Engineer: A tryptophan sits in a loop of this target, a probable nicotinate-nucleotide adenylyltransferase from Alphaproteobacteria. The target sequence is: MRVGLLGGSFNPPHEGHLHVADTARNALGLHKVVWLVSPQNPLKGTVETAPQADRISAVRRLARPPVNAVTGIEADLGSPYTVDTLAWLRRRWPSVRFFWLMGSDNLMGLTRWRRWRDLPRLVEVAVAPRPGSSVRGRLAPGGRLLARSGRARFLEAPFNMASSTKLRERAKARL

The starting design, a helical minibinder of 66 residues, is: MAVTLEDLERRFLPYFIELALFLGAMGEDAAREALSDPENRERFLRYAREGRVDEFVAELRARRRR

Here is the predicted structure of the unmutated complex.
Amino acid sequence: MRVGLLGGSFNPPHEGHLHVADTARNALGLHKVVWLVSPQNPLKGTVETAPQADRISAVRRLARPPVNAVTGIEADLGSPYTVDTLAWLRRRWPSVRFFWLMGSDNLMGLTRWRRWRDLPRLVEVAVAPRPGSSVRGRLAPGGRLLARSGRARFLEAPFNMASSTKLRERAKARL
Amino acid sequence: MAVTLEDLERRFLPYFIELALFLGAMGEDAAREALSDPENRERFLRYAREGRVDEFVAELRARRRR
């Protein structure tokens, strides 16, 4: 069984997240993609980030069953750090092949994760190309670690150009 | 305890991931206790089919607070 794990705040979830999930599911033959909705940060409250339950509901509306599942399980496992959740998943279900899914735009932030170097040891990784970040993300320290690990795949897929077109249209309107 | 994790995994095979998420959210002991009840097993299946296992967890937690 091959399972993708897509983590994020999803505040709100959007088509870019679906692009990453769909690209990886097709390239890897994933049986399911699990959307891991981040816990509420107690220092920030709900002002900057909607309540986790609302973010879970928004993901469920966007990413439909049966090929998608959504969870806030990290809040229940007692750790704010994704690597601890991944370690638990691998230990508890060693027969499942977990793939951490991320867009190339997220690679530059990977070094801010607690124990980020452990990621490719815990799970396989799939990086979906995102506009403007495929080369830069690959060259960042996180991208270089993943490339050298032998447990990461840098997927090739058409970029989702809808968000880029919308941003360019907004920029033109402001002029 | 008549219900083991292996029995639950076999019984819910099409929803193995949903079961895994339920176990993580509830804790394994609390989840096995809840799913030892046949009525709760049928409820789990309905919630799992709809992608609503998080709502089932919330309902079970609300009962335990009473």

What lies around that tryptophan?

Analyst: The target's Trp93 shares the site with nonpolar Met1, Val3 and Val34, polar Thr71, and charged Lys32, Arg60, Asp76 and Arg92. All structures and outcomes here are computed predictions, with no binding measurements behind them.

Engineer: In the binder, Phe16 rests against the target's Met1 and Trp93, and Leu21 against Val34 and Thr71. Gly24 grazes the surface near Asp76, and Pro14 has no steady contact. What would you expect from Pro14Gly, Phe16Pro, Leu21Glu and Gly24Ala together?

Analyst: Expect much weaker binding, with no reliable pose. Proline may disrupt the second helix while removing an aromatic contact, but four simultaneous changes obscure the cause.

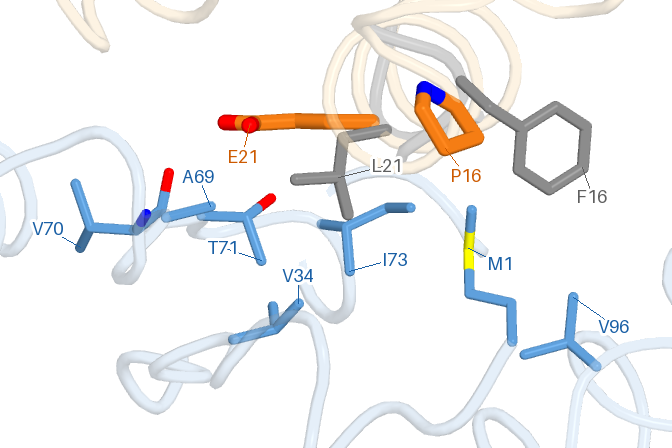
Phe16Pro and Leu21Glu overlaid on the earlier pose near Met1, Val34 and Thr71, with old side chains gray, new ones orange and target residues blue. These views use one predicted model apiece and draw its polar contacts as dashes; only those that persist from model to model count as bonds in the text.

Engineer: Assume Leu5Phe, Gly24Asp, Arg49Phe and Arg61Trp are introduced. Binder Arg61 forms a salt bridge with target Asp76, Gly24 lies near that aspartate, and Leu5 and Arg49 only brush Arg92 and Pro65, respectively. Is binding predicted to drop?

Analyst: Yes, steeply, and the placement becomes uncertain. Losing the bridge and putting an acid near Asp76 could both hurt, though neither is isolated.

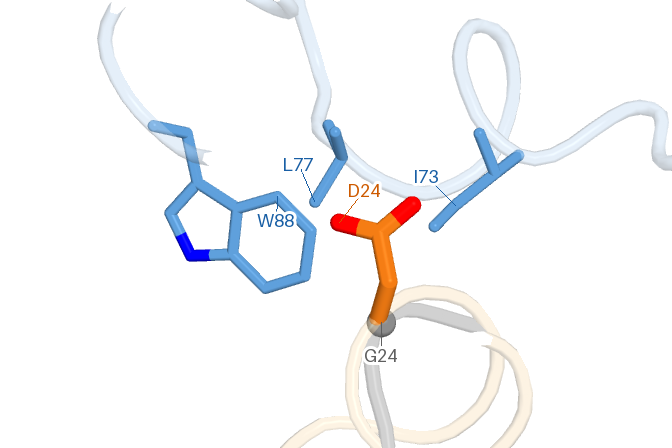
Gly24Asp overlaid on the earlier pose, beside the target's Ile73, Leu77 and Trp88.

Engineer: Is Phe16Lys alone an upgrade? It replaces the ring lying against Met1 and Trp93.

Analyst: No, a predicted downgrade, without a dependable pose. A charged, flexible chain is probably a poor substitute for a ring on this nonpolar patch.

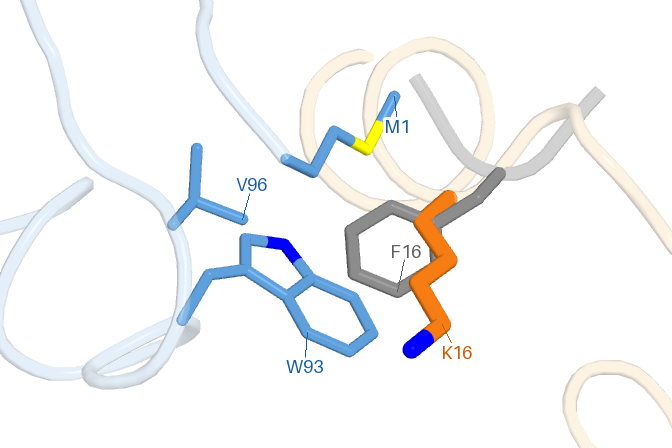
Phe16Lys with the target's Met1, Trp93 and Val96.

Engineer: Binder Glu55 pairs with target Arg60. Is Glu55Leu predicted to bind better or worse than the reference, our best design so far?

Analyst: Worse, the prediction says, and no convincing pose emerges. Leucine cannot form that salt bridge, which may help hold this arrangement.

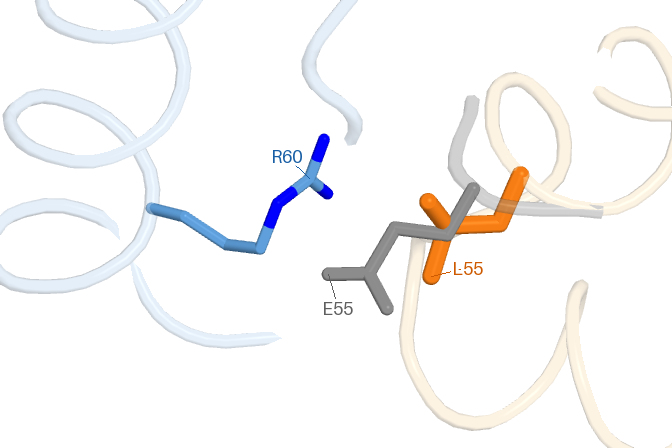
Glu55Leu with the target's Arg60.

Engineer: Binder Ala25 sits against target Asp76. Tell me whether the Ala25Leu variant gains or loses predicted affinity.

Analyst: It loses a lot of predicted affinity and cannot be placed reliably. Leucine may be too bulky and greasy so close to a carboxylate. The starting design remains the reference.

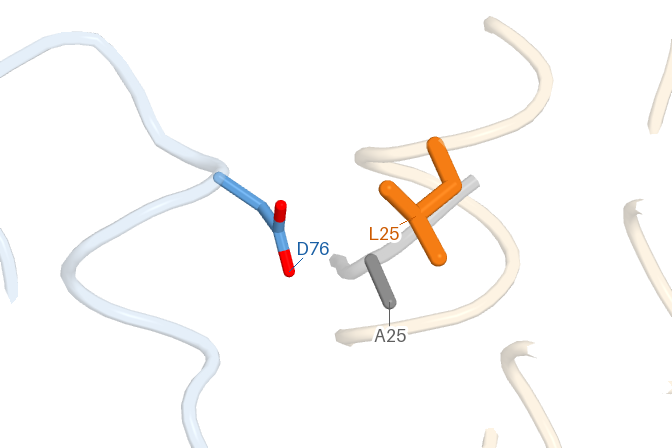
Ala25Leu with the target's Asp76.

Engineer: What would you expect from Leu21Glu alone, where the leucine touches Val34 and Thr71?

Analyst: Expect stronger binding, probably, so this becomes the reference. Glu21 stays against Thr71 and adds a hydrogen bond that leucine cannot make. The pose also shifts: binder Leu13 reaches Met1, Pro14's backbone hydrogen-bonds to Lys32, and Phe16 gains Val3, while Ile17 leaves Met1, Val3 and Lys32. The benefit may come from both the bond and the reseating. The first variant contained this same change, so a group's result says little about each member.

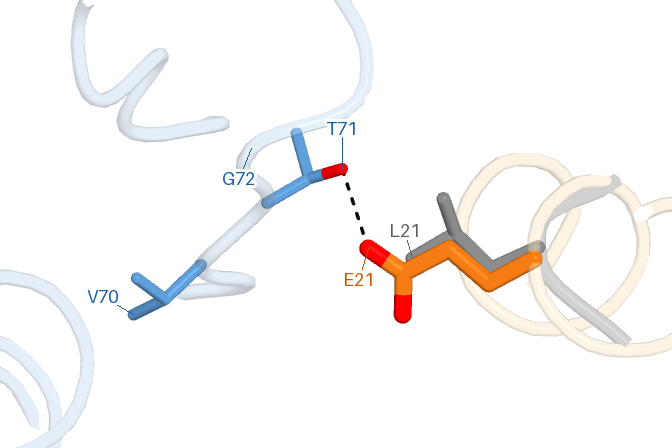
Leu21Glu with the target's Val70, Thr71 and Gly72, the old binder overlaid on the new pose.

Engineer: Assume Leu5Ile is introduced, where the binder just skims Arg92. Is binding predicted to drop?

Analyst: No, it is predicted to stay about level. Isoleucine touches just as lightly, so the swap probably alters little. The reference keeps leucine.

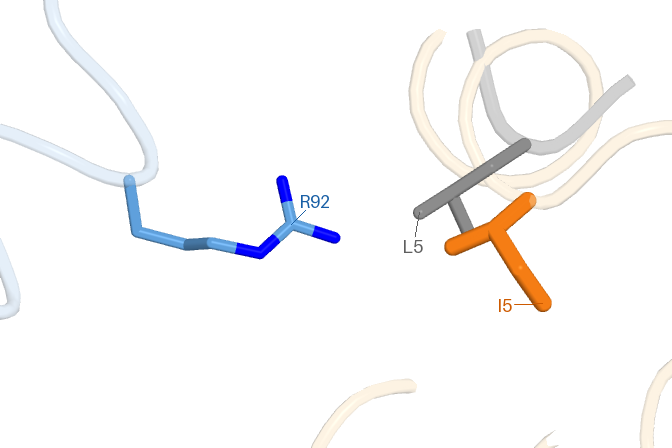
Leu5Ile with the target's Arg92.

Engineer: Is the combination of Pro14Gly, Phe16Asp, Glu21Pro and Gly27Leu an upgrade? Pro14 has its backbone bond to Lys32, Phe16 now touches Met1, Val3, Trp93 and Phe98, Glu21 bonds to Thr71, and Gly27 has no lasting contact.

Analyst: No, a large predicted downgrade, with no trustworthy pose. Charge on the nonpolar patch and a helical proline replacing the Thr71 partner are plausible causes, but cannot be separated.

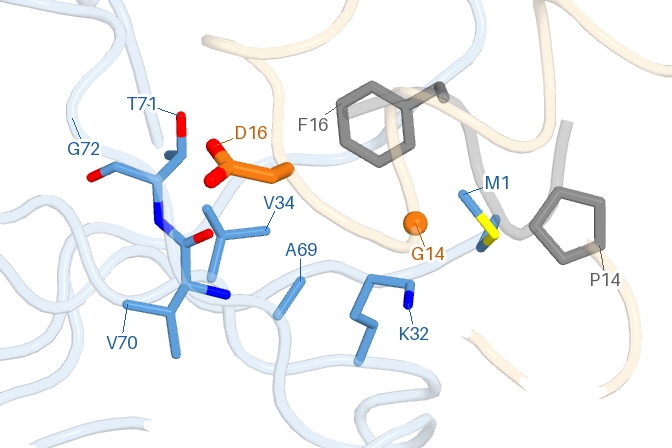
Phe16Asp and Pro14Gly overlaid on the earlier pose, near the target's Met1, Lys32 and Val34.

Engineer: Binder Asp54 now only grazes Arg60. Would Asp54His be expected to bind better or worse than the reference?

Analyst: Neither; it is modelled as about the same and is not kept. Histidine also makes only glancing contact, suggesting that the acid contributes little in this design.

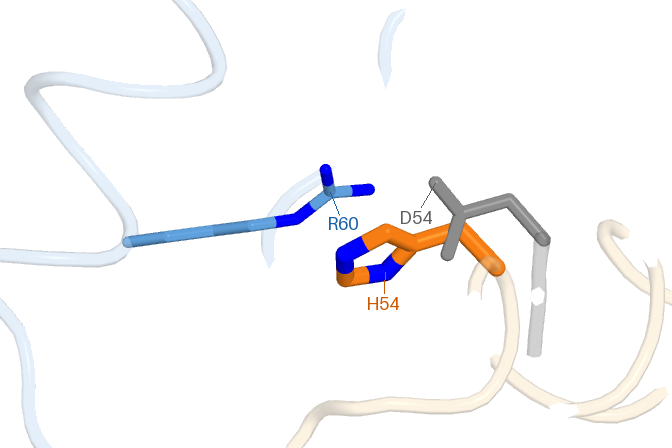
Asp54His with the target's Arg60.

Engineer: Tell me whether a variant with Phe16Gln, Glu21Met, Gly24His and Ala30Pro gains or loses computed affinity. Phe16 covers the nonpolar patch and Glu21 bonds to Thr71, while Gly24 and Ala30 have no steady partners here.

Analyst: It loses predicted affinity heavily, and its position is unresolved. Giving up both the ring and the carboxylate may explain that, although the other changes could contribute.

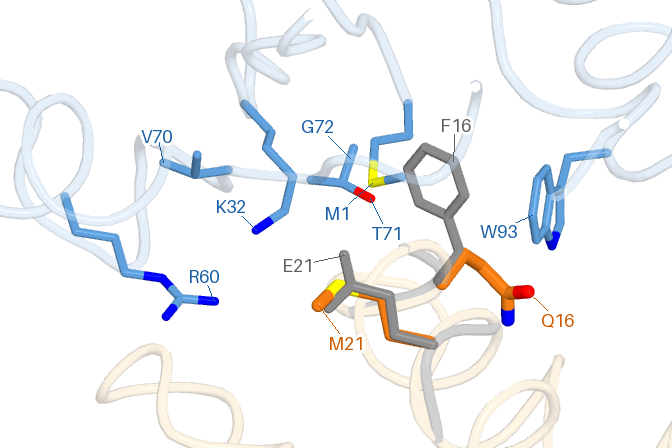
Phe16Gln and Glu21Met overlaid on the earlier pose, near the target's Met1, Thr71 and Trp93.

Engineer: Pro14, in a binder loop, holds Lys32 only through its backbone. What would you expect from Pro14Tyr?

Analyst: Expect much stronger binding; this is the new reference. Tyr14 keeps that bond, lies against the target's His31 and Pro66, and hydrogen-bonds to His31's backbone. Binder Ile17 also gains contact with Trp93. Tyrosine likely suits the spot because it offers both a broad ring and a polar hydroxyl.

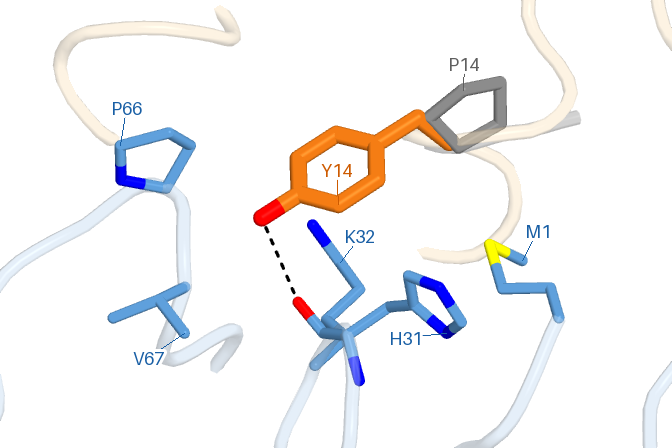
Pro14Tyr with the target's Met1, His31, Lys32, Pro66 and Val67.

Engineer: Assume Tyr14Gly is introduced, removing the side chain that meets His31 and Pro66. Is binding predicted to drop?

Analyst: Yes, sharply. Only the backbone bond to Lys32 survives at this position. Since proline and glycine both make that bond, tyrosine's advantage probably lies in its side chain.

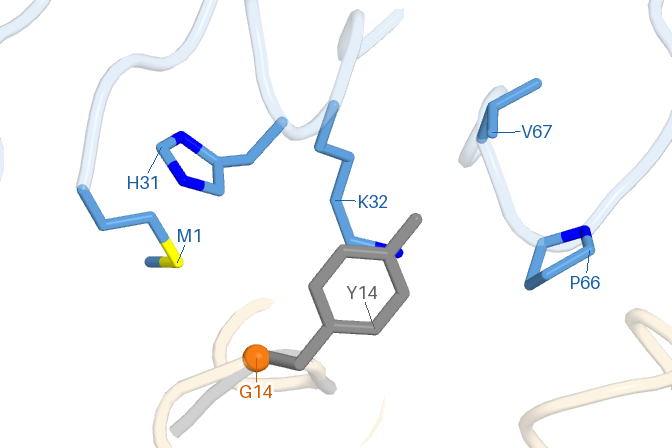
Tyr14Gly with the target's Met1, His31, Lys32, Pro66 and Val67.

Engineer: Binder Glu18 forms a salt bridge with target Lys32. Is Glu18Lys an upgrade?

Analyst: No, a severe predicted downgrade, leaving no credible pose. An attractive pair becomes two positive charges, which probably repel.

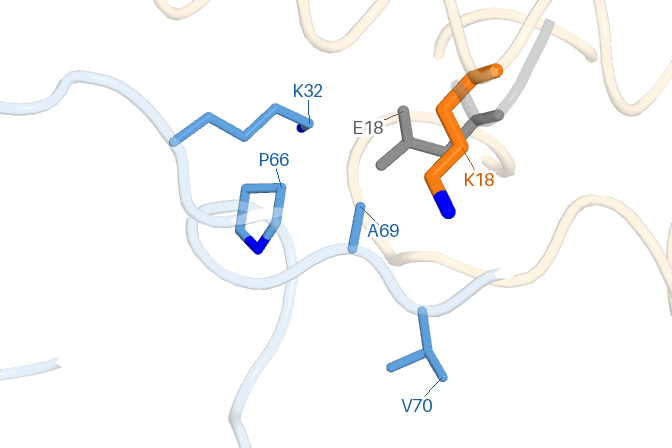
Glu18Lys overlaid on the earlier pose, near the target's Lys32, Pro66, Ala69 and Val70.

Engineer: Is a variant with Glu9Asp, Ile17Met, Gly24Arg and Glu50Met predicted to bind better or worse than the reference? Binder Glu9 pairs with Arg92, and Ile17 touches Val34, Ala69, Thr71 and Trp93. Gly24 has no steady contact, and Glu50 brushes Pro65.

Analyst: Better, as modelled, and all four carry forward. Asp9 keeps the salt bridge, Met17 has the same neighbors, and Met50 still just brushes Pro65. Arg24 adds contact with the target's Ile73 and Asp76, including a salt bridge to the latter. That makes it a plausible source of the gain, but no variant isolates it.

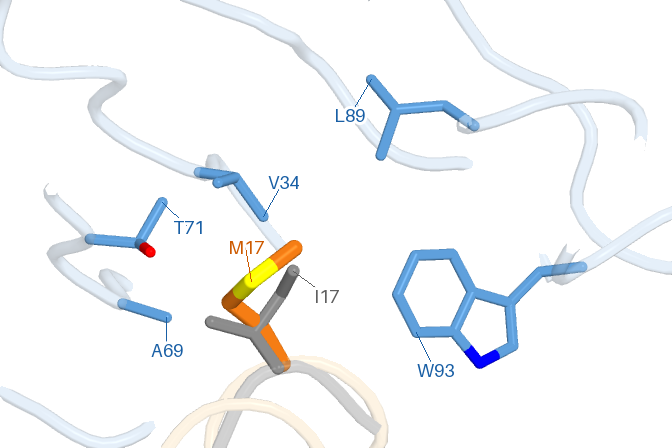
Ile17Met with the target's Val34, Ala69, Thr71, Leu89 and Trp93.

Engineer: Tell me whether Glu18Pro gains or loses modelled affinity. It replaces the helical glutamate paired with Lys32.

Analyst: It loses much of its predicted affinity, with no settled pose. Proline removes the charge and may bend the helix. Both replacements here sacrifice the salt bridge, which suggests that it matters.

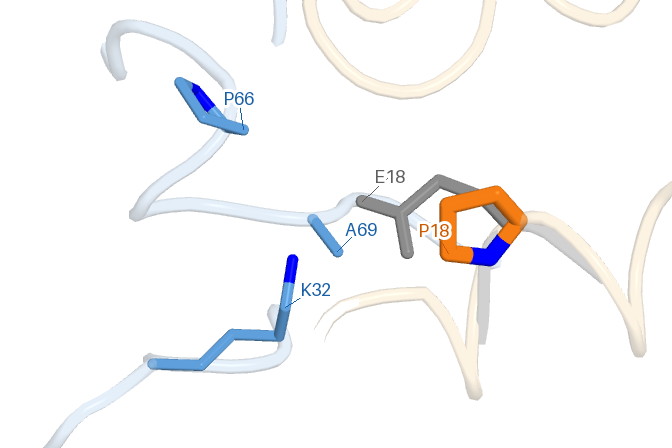
Glu18Pro overlaid on the earlier pose, near the target's Lys32, Pro66 and Ala69.

Engineer: Which design is best overall?

Analyst: The one carrying Glu9Asp, Pro14Tyr, Ile17Met, Leu21Glu, Gly24Arg and Glu50Met. It is predicted to bind far better than the start, with a confidently modelled interface. Its sequence is: MAVTLEDLDRRFLYYFMELAEFLRAMGEDAAREALSDPENRERFLRYARMGRVDEFVAELRARRRR

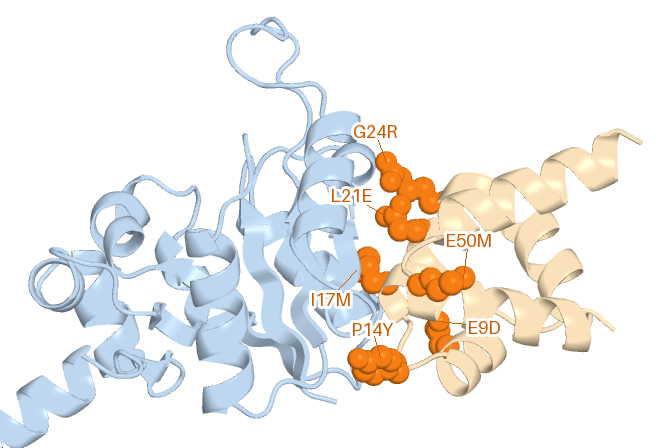
The final complex, with the target pale blue, the binder pale orange and side chains that differ from the start as orange spheres.

Engineer: So what does this target want from a binder?

Analyst: The predictions favor an interface carried by the binder's second helix and the loop before it. Tyr14 supplies a ring and a hydrogen bond at the target's His31 and Pro66. Phe16 covers Met1, Val3, Trp93 and Phe98, with nonpolar residue 17 alongside. Glu18 supplies an acid for Lys32, and Glu21 a hydrogen bond partner for Thr71.

Around that core, binder Arg24 pairs with Asp76, Asp9 with Arg92 and Asp54 with Arg60, though their separate value is uncertain and position 54 tolerated histidine earlier. The predictions disfavor glycine at 14, losing the ring at 16, and lysine or proline at 18. In the starting pose, they also disfavor leucine in place of the small Ala25 or the acidic Glu55.